# Side-chain swaps in a minibinder against B9 domain-containing protein 1

The target was B9 domain-containing protein 1 from Apocrita.

Target sequence: MSSGEFYVCVTGSIEYGLFYEIDNAYCKYRYHFGDDWSIVAGIEEGITQMCKCSNDARRLAVWNFPVDVTFKSMNPYGWPQIVLSIYGLDVFGHDIVKGYGVCRLPLTSGRHEKEISVYVPESSSKLQQFAAWLTGRRPELIEPSILASGSGRELTRMRAQGSITMTFNIVLKDFYKLGYDNGERDKYTMTH

Starting binder sequence: DDDEFEFEDDDELFEALFIAMIALEDYIEDGPPPGMTPDEFERELERMFQNVIRLLEEYERRRQ

Folding the sequences together gives this model.
Amino acid sequence: MSSGEFYVCVTGSIEYGLFYEIDNAYCKYRYHFGDDWSIVAGIEEGITQMCKCSNDARRLAVWNFPVDVTFKSMNPYGWPQIVLSIYGLDVFGHDIVKGYGVCRLPLTSGRHEKEISVYVPESSSKLQQFAAWLTGRRPELIEPSILASGSGRELTRMRAQGSITMTFNIVLKDFYKLGYDNGERDKYTMTH
Amino acid sequence: DDDEFEFEDDDELFEALFIAMIALEDYIEDGPPPGMTPDEFERELERMFQNVIRLLEEYERRRQ
């Protein structure tokens, strides 16, 4: 077999945000990815311009901020997620964090549009309750069907601030040739 | 000695814990990706759970 590496090529845009309680906002982004992943091209983090939210009922902050990154890995563990931090201004003009969003990068080649919820931390006691619930959901202890019965409501205890819409264009290179779909052809085509 | 290594500021620790929790919930809701076996997905979830537990234990330690 060859080196056993595949690539995830990502281009996209942080299009706009919808925010319930923010008049001016900008977004910082970075990627979180597993130890077996590395960035081989592009930009790992960035900051959009400040945008005034529209005065209409939609309250849009339009950024149209491009993102561009290429990852390399030998396995799908630790698949990259984009981490978004939303900033606004306080009454004194200082930057303050208004919320966070996280989105796992799309797993298939092609164009994707993702609506990413933005959450504001609640009190520390609610955070501890949520963490305790998550701890109890360890895969070896919780059936998937039990998870579907209403367990997904725990995140709703965090106050939602709004959302960010992103577009992604994903190109997977050499991913399927490494035998992740268990194809005999992959072994056959890689031997020369 | 050791609690200053990664996150000295309690606010930074809180932020990291909050982000880790959101990331884990997003991963659970998204489900196993194409090309990841159920066993691989379970191991990935366990890894993410352990990171949340590590941050939570440190956060609780500092509050005492």

All structures and binding outcomes described here were computed predictions, not measurements.

## 1. Y27I and R47N

With Y27I and R47N made in the starting binder, predicted binding stayed about level. On the binder's first helix, Ile27 kept the tyrosine's contact with target Arg104 and added target Gln81. On the second, Arg47 had only grazed target Tyr77, and Asn47 found no steady partner. Elsewhere, packing against target Arg104 and Thr135 was lost, perhaps offsetting any gain. Neither swap was kept.

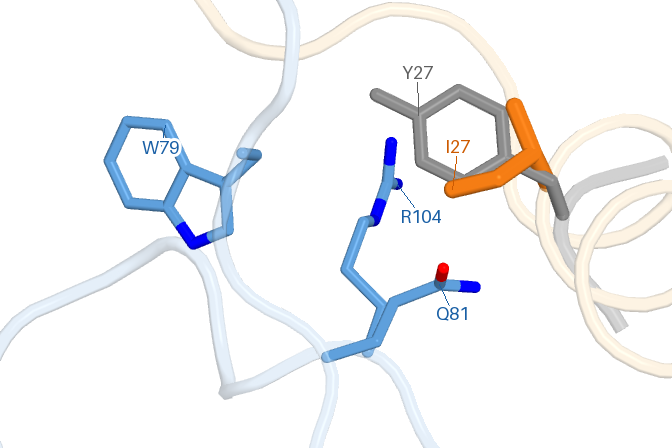
Y27I beside target Trp79, Gln81 and Arg104, with the old side chain gray, the new one orange and target residues blue. Only one of the repeated predictions is pictured each time, with dashes for its possible hydrogen bonds; some don't hold up in repeat predictions, and the text doesn't count them.

## 2. E25L

Once E25L was introduced, the target was predicted to be held more tightly. Glu25, on the first helix, had rested against target Leu155, and leucine reached target Phe130 as well. A nonpolar side chain probably suited these hydrophobic neighbors better than a carboxylate, which is costly to withdraw from water. This became the best design so far.

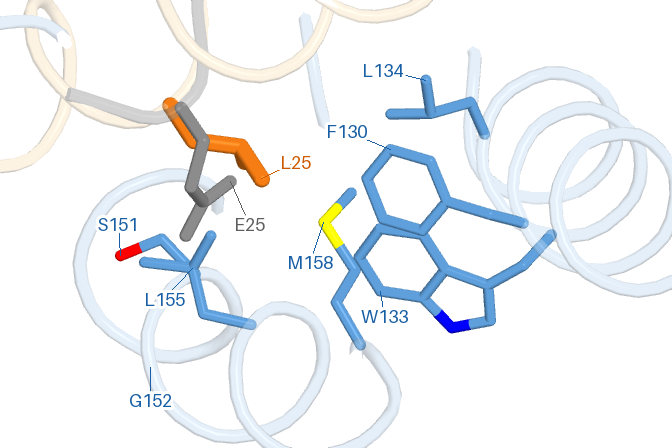
E25L among target Phe130, Trp133, Leu134, Leu155 and Met158.

## 3. E42D

The modelled interaction of the E42D variant lost strength against the best design so far. Glu42, on the second helix, had lain against target Ile142, which aspartate scarcely reached. The swap preserved the charge but removed a methylene group, suggesting that length mattered here. Glutamate stayed.

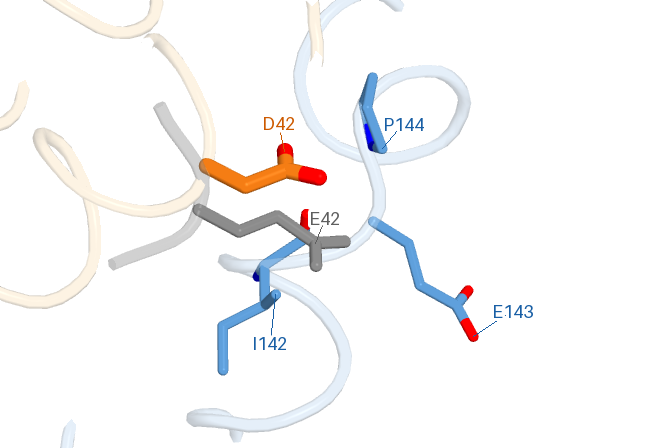
E42D near target Ile142, Glu143 and Pro144.

## 4. I22F and E42N

Carrying I22F and E42N, the binder formed a weaker predicted interaction than the best design so far. Ile22, on the first helix, had touched target Val102, and Glu42 target Ile142. The variant could not be placed reliably, so its contacts were unknown. A bulky ring at 22 or a shortened side chain at 42 could have been responsible, and both were dropped.

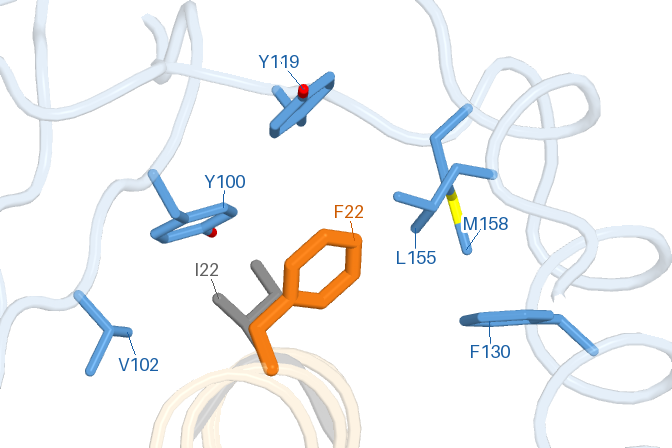
I22F with target Tyr100, Val102, Tyr119 and Phe130.

## 5. L17K and F49N

Given L17K and F49N, binding was expected to diminish. Leu17, on the first helix, had packed against target Leu127, which lysine merely brushed. Phe49, on the second, had met target Leu134, Arg138 and Leu141, whereas asparagine met only Ile142. Both swaps put polar groups against largely nonpolar surface, so either could have caused the loss. Neither was retained.

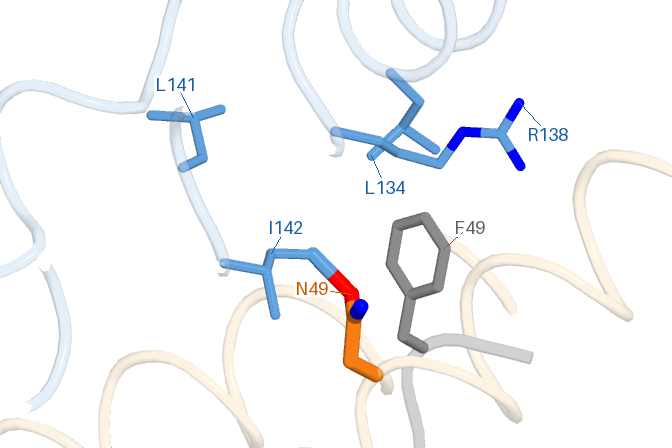
F49N with target Leu134, Arg138, Leu141 and Ile142.

## 6. F18Y and E42A

When F18Y and E42A were made, predicted binding fell sharply. Phe18, on the first helix, had been surrounded by target Tyr100, Tyr119, Val120, Pro121, Leu127 and Met158. Such a pocket might lack room or a partner for tyrosine's hydroxyl, while alanine might fall short of Glu42's neighbor, target Ile142. With no dependable pose, neither idea could be checked. The design was discarded.

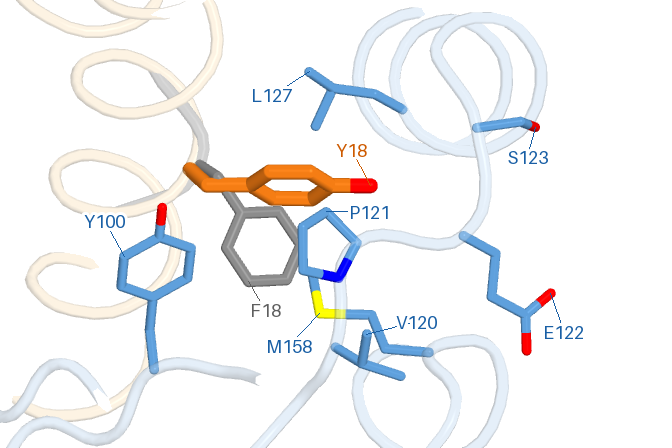
F18Y, laid onto the earlier design's pose, with target Tyr100, Val120, Pro121, Leu127 and Met158.

## 7. Y27F

With Y27F in place, the target was predicted to be held more weakly. Binder Tyr27 had lain against target Gln81 and Arg104, but the variant's placement was uncertain. Loss of the hydroxyl was an incomplete explanation, since isoleucine also lacks one and had been tolerated alongside R47N. The contacts left the result unexplained, and tyrosine stayed.

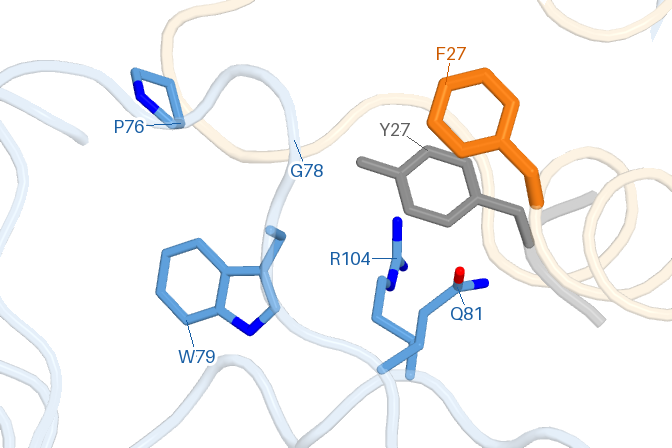
Y27F near target Trp79, Gln81 and Arg104.

## 8. M36W

The computed interaction of the M36W variant roughly kept the strength of the best design so far. Met36, in the loop between the binder's helices, had touched target Tyr77. The larger indole also covered target Pro76, but the added contact brought no clear benefit, and methionine was retained.

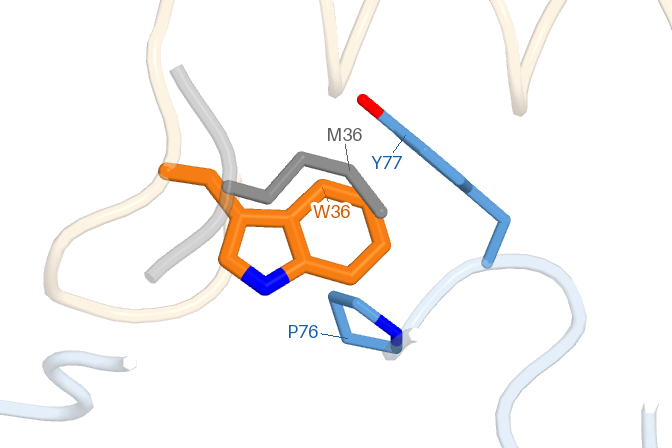
M36W beside target Pro76 and Tyr77.

## 9. I22L and A23Q

Carrying I22L and A23Q, the binder formed a stronger predicted interaction than the best design so far. Leu22 held on to target Val102 and added Tyr100. Its neighbor Gln23 preserved alanine's backbone hydrogen bond to target Gln81 and also packed against target His32, Gln81 and Val102. Elsewhere, binder Asp26 gained contact with target Cys103, and binder Ile53 with target Thr135. The pair seemed to fit the target's strands more fully, though neither swap could be credited alone. Both were carried forward.

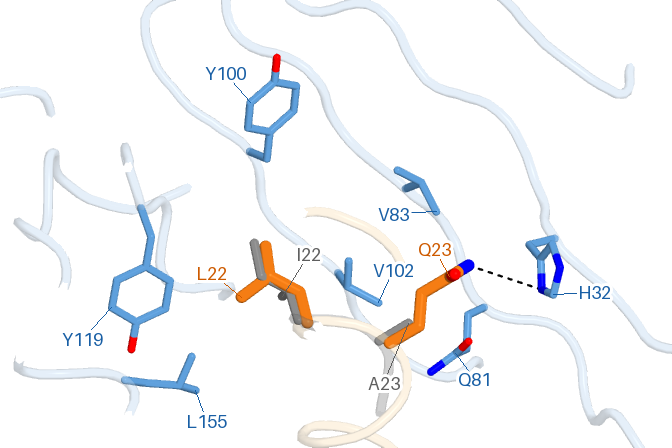
I22L and A23Q with target His32, Gln81, Tyr100 and Val102.

## 10. F18Y and M48W

Given F18Y and M48W, the expected binding was greatly diminished, and no trustworthy pose emerged. Met48, on the second helix, had only skimmed target Gln81, whereas Phe18 had filled the pocket between target Tyr100 and Leu127. A second large loss involving Tyr18 pointed toward a poorly tolerated hydroxyl, although tryptophan's bulk might have contributed. Both swaps were rejected.

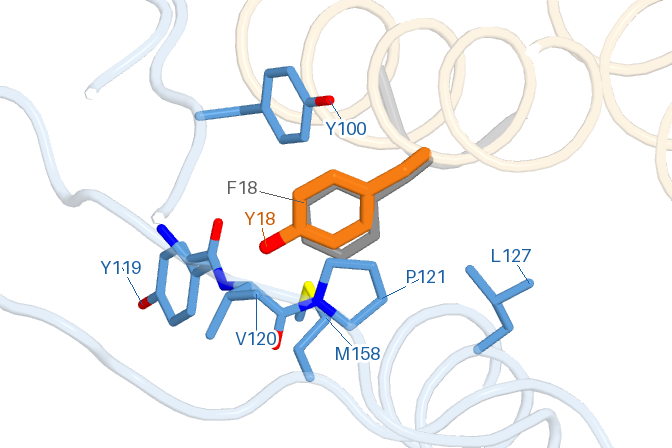
F18Y among target Tyr100, Tyr119, Val120, Pro121, Leu127 and Met158.

## 11. E29K and D30E

When E29K and D30E were made at the end of the first helix, predicted binding rose. Asp30 had formed a salt bridge and a backbone hydrogen bond with target Arg104. The longer Glu30 still leaned on Arg104 but paired its charge with target Lys114. Position 29 had no lasting target contact before or after, so any effect there was presumably indirect. Binder Arg63 also gained a hydrogen bond to target Gln128. Both swaps were kept, their separate contributions unresolved.

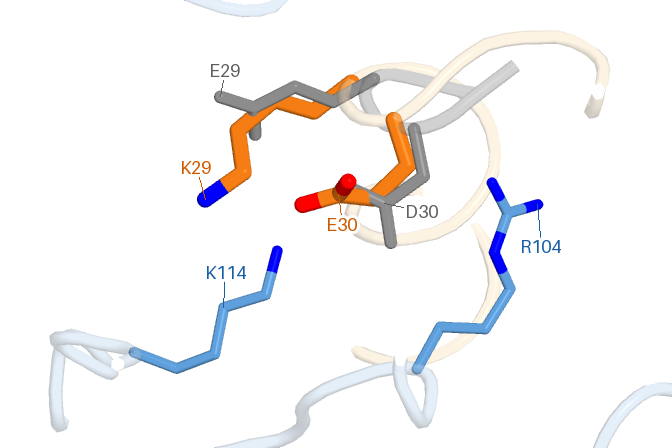
D30E and E29K with target Arg104 and Lys114.

## 12. F49L and R63Q

With F49L and R63Q introduced, the target was predicted to be held more tightly. Phe49 had contacted target Leu134, Thr135, Arg138, Leu141 and Ile142, while leucine settled against Thr135 and Pro139. Near the second helix's end, Gln63 gave up arginine's hydrogen bonds to target Ser124 and Gln128. These sparser contacts did not explain the gain, although leucine, unlike the earlier asparagine, kept position 49 hydrophobic. Both swaps went forward.

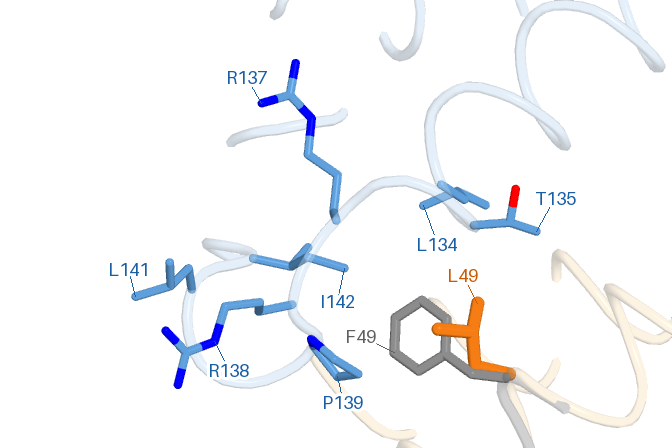
F49L with target Leu134, Thr135, Arg138, Pro139 and Ile142.

## 13. P32E

The modelled interaction of the P32E variant remained about as strong as that of the best design so far. Pro32, in the binder's loop, had hardly touched target Arg104, and glutamate made no steady contact, consistent with a peripheral position. Among shifts elsewhere, binder Pro33 met target Leu107 and binder Glu40 lost its hydrogen bond to target Tyr77. Proline stayed.

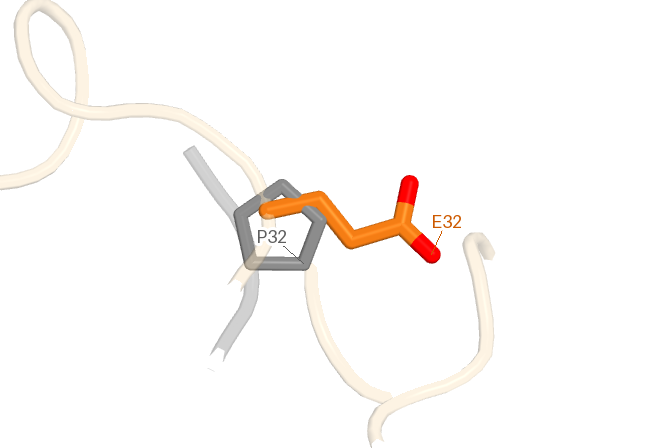
P32E, with no target residue near enough to be drawn.

## 14. L22Y and R47G

Carrying L22Y and R47G, the binder formed a weaker computed interaction than the best design so far. Tyr22 left leucine's partners, target Tyr100 and Val102, for Tyr119, Phe130 and Met158. As with Phe22, a ring may have fitted poorly against the strand. Position 47 had no steady target contact either way, but glycine could have destabilized the second helix. Neither swap was kept.

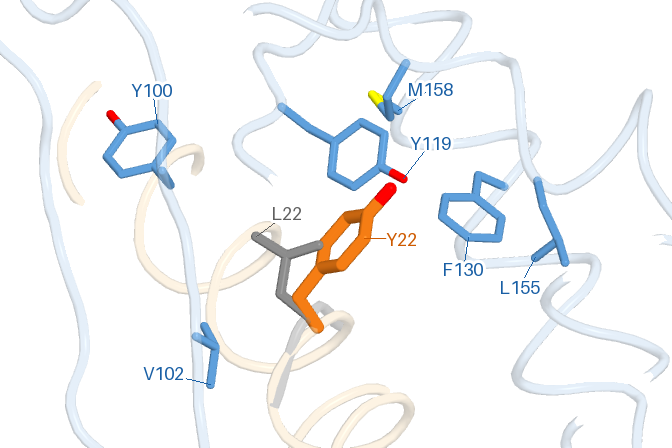
L22Y among target Tyr100, Val102, Tyr119, Phe130 and Met158.

## 15. E15V and E46K

Given E15V and E46K, binding was expected to weaken. On the first helix, Val15 still touched target Tyr100 but could not reproduce glutamate's hydrogen bond to it. On the second, Glu46 had grazed target Pro139, whereas lysine packed against it and hydrogen-bonded to the backbone of target Glu140. The lost bond may have outweighed these gains, but contacts also shifted elsewhere, leaving the cause uncertain. Both glutamates remained.

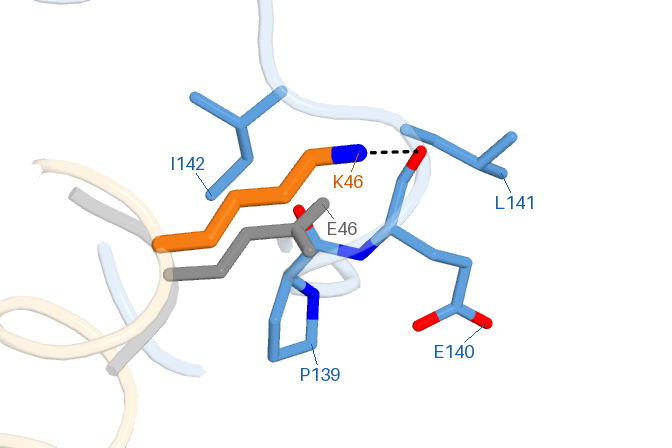
E46K beside target Pro139, Glu140, Leu141 and Ile142.

## 16. R47D and E60Q

With R47D and E60Q made in the second helix, predicted binding went up. Arg47 had lacked a steady partner, but Asp47 hydrogen-bonded to target Tyr77 as binder Glu40 let go of that residue. Binder Met36 also reached target Pro76. Position 60 only brushed target Gln128 before and after. A well-placed carboxylate at 47 was thus the more visible explanation, though it was not tested alone. Both swaps were kept.

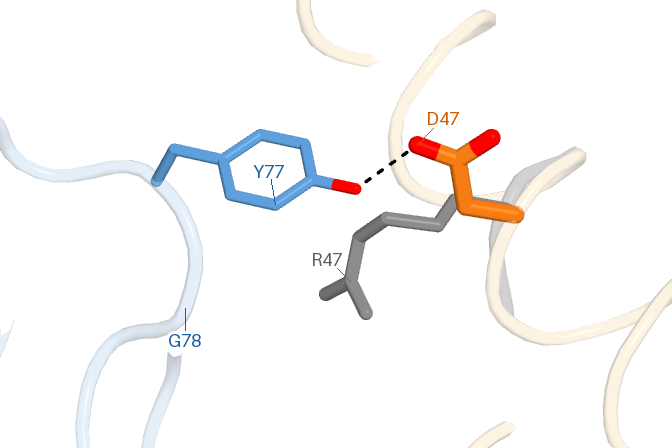
R47D beside target Tyr77 and Gly78.

## What the predictions favored

Design 16 was the best overall and was predicted to bind far better than the starting binder. It carried I22L, A23Q, E25L, E29K, D30E, R47D, F49L, E60Q and R63Q.

Final binder sequence: DDDEFEFEDDDELFEALFIAMLQLLDYIKEGPPPGMTPDEFERELEDMLQNVIRLLEEYQRRQQ

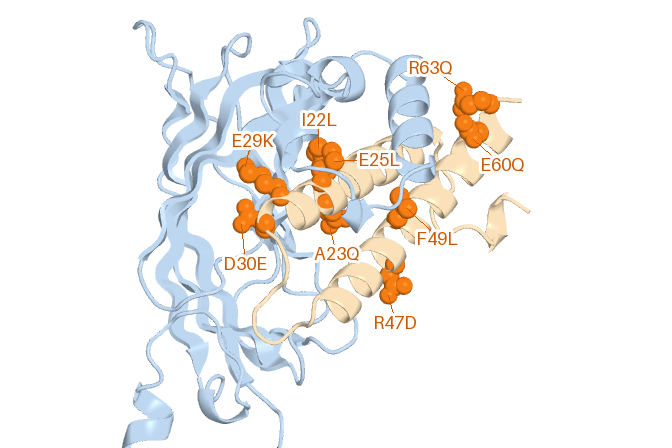
The final complex, with the target pale blue, the binder pale orange and side chains that differ from the start as orange spheres.

The predictions favored a hydrophobic face on the binder's first helix: Phe18 in the pocket between target Tyr100 and Leu127, Leu22 against target Tyr100 and Val102, and Leu25 against target Phe130. Polar groups bordered this face, with Glu15 at target Tyr100, Gln23 at target Gln81, and Asp26, Tyr27 and Glu30 around target Arg104. On the second helix, they favored glutamate's length at 42, aspartate at 47 beside target Tyr77, and leucine at 49 against target Thr135 and Pro139. Of the gains, only that from Leu25 was isolated.

The predictions disfavored Phe27 and Asp42 as single swaps. Paired swaps argued, less directly, against tyrosine at 18, aromatic rings at 22, polar replacements at 17 and 49, glycine at 47 and loss of the hydrogen bond at 15. The loop swaps at 32 and 36 offered no clear advantage.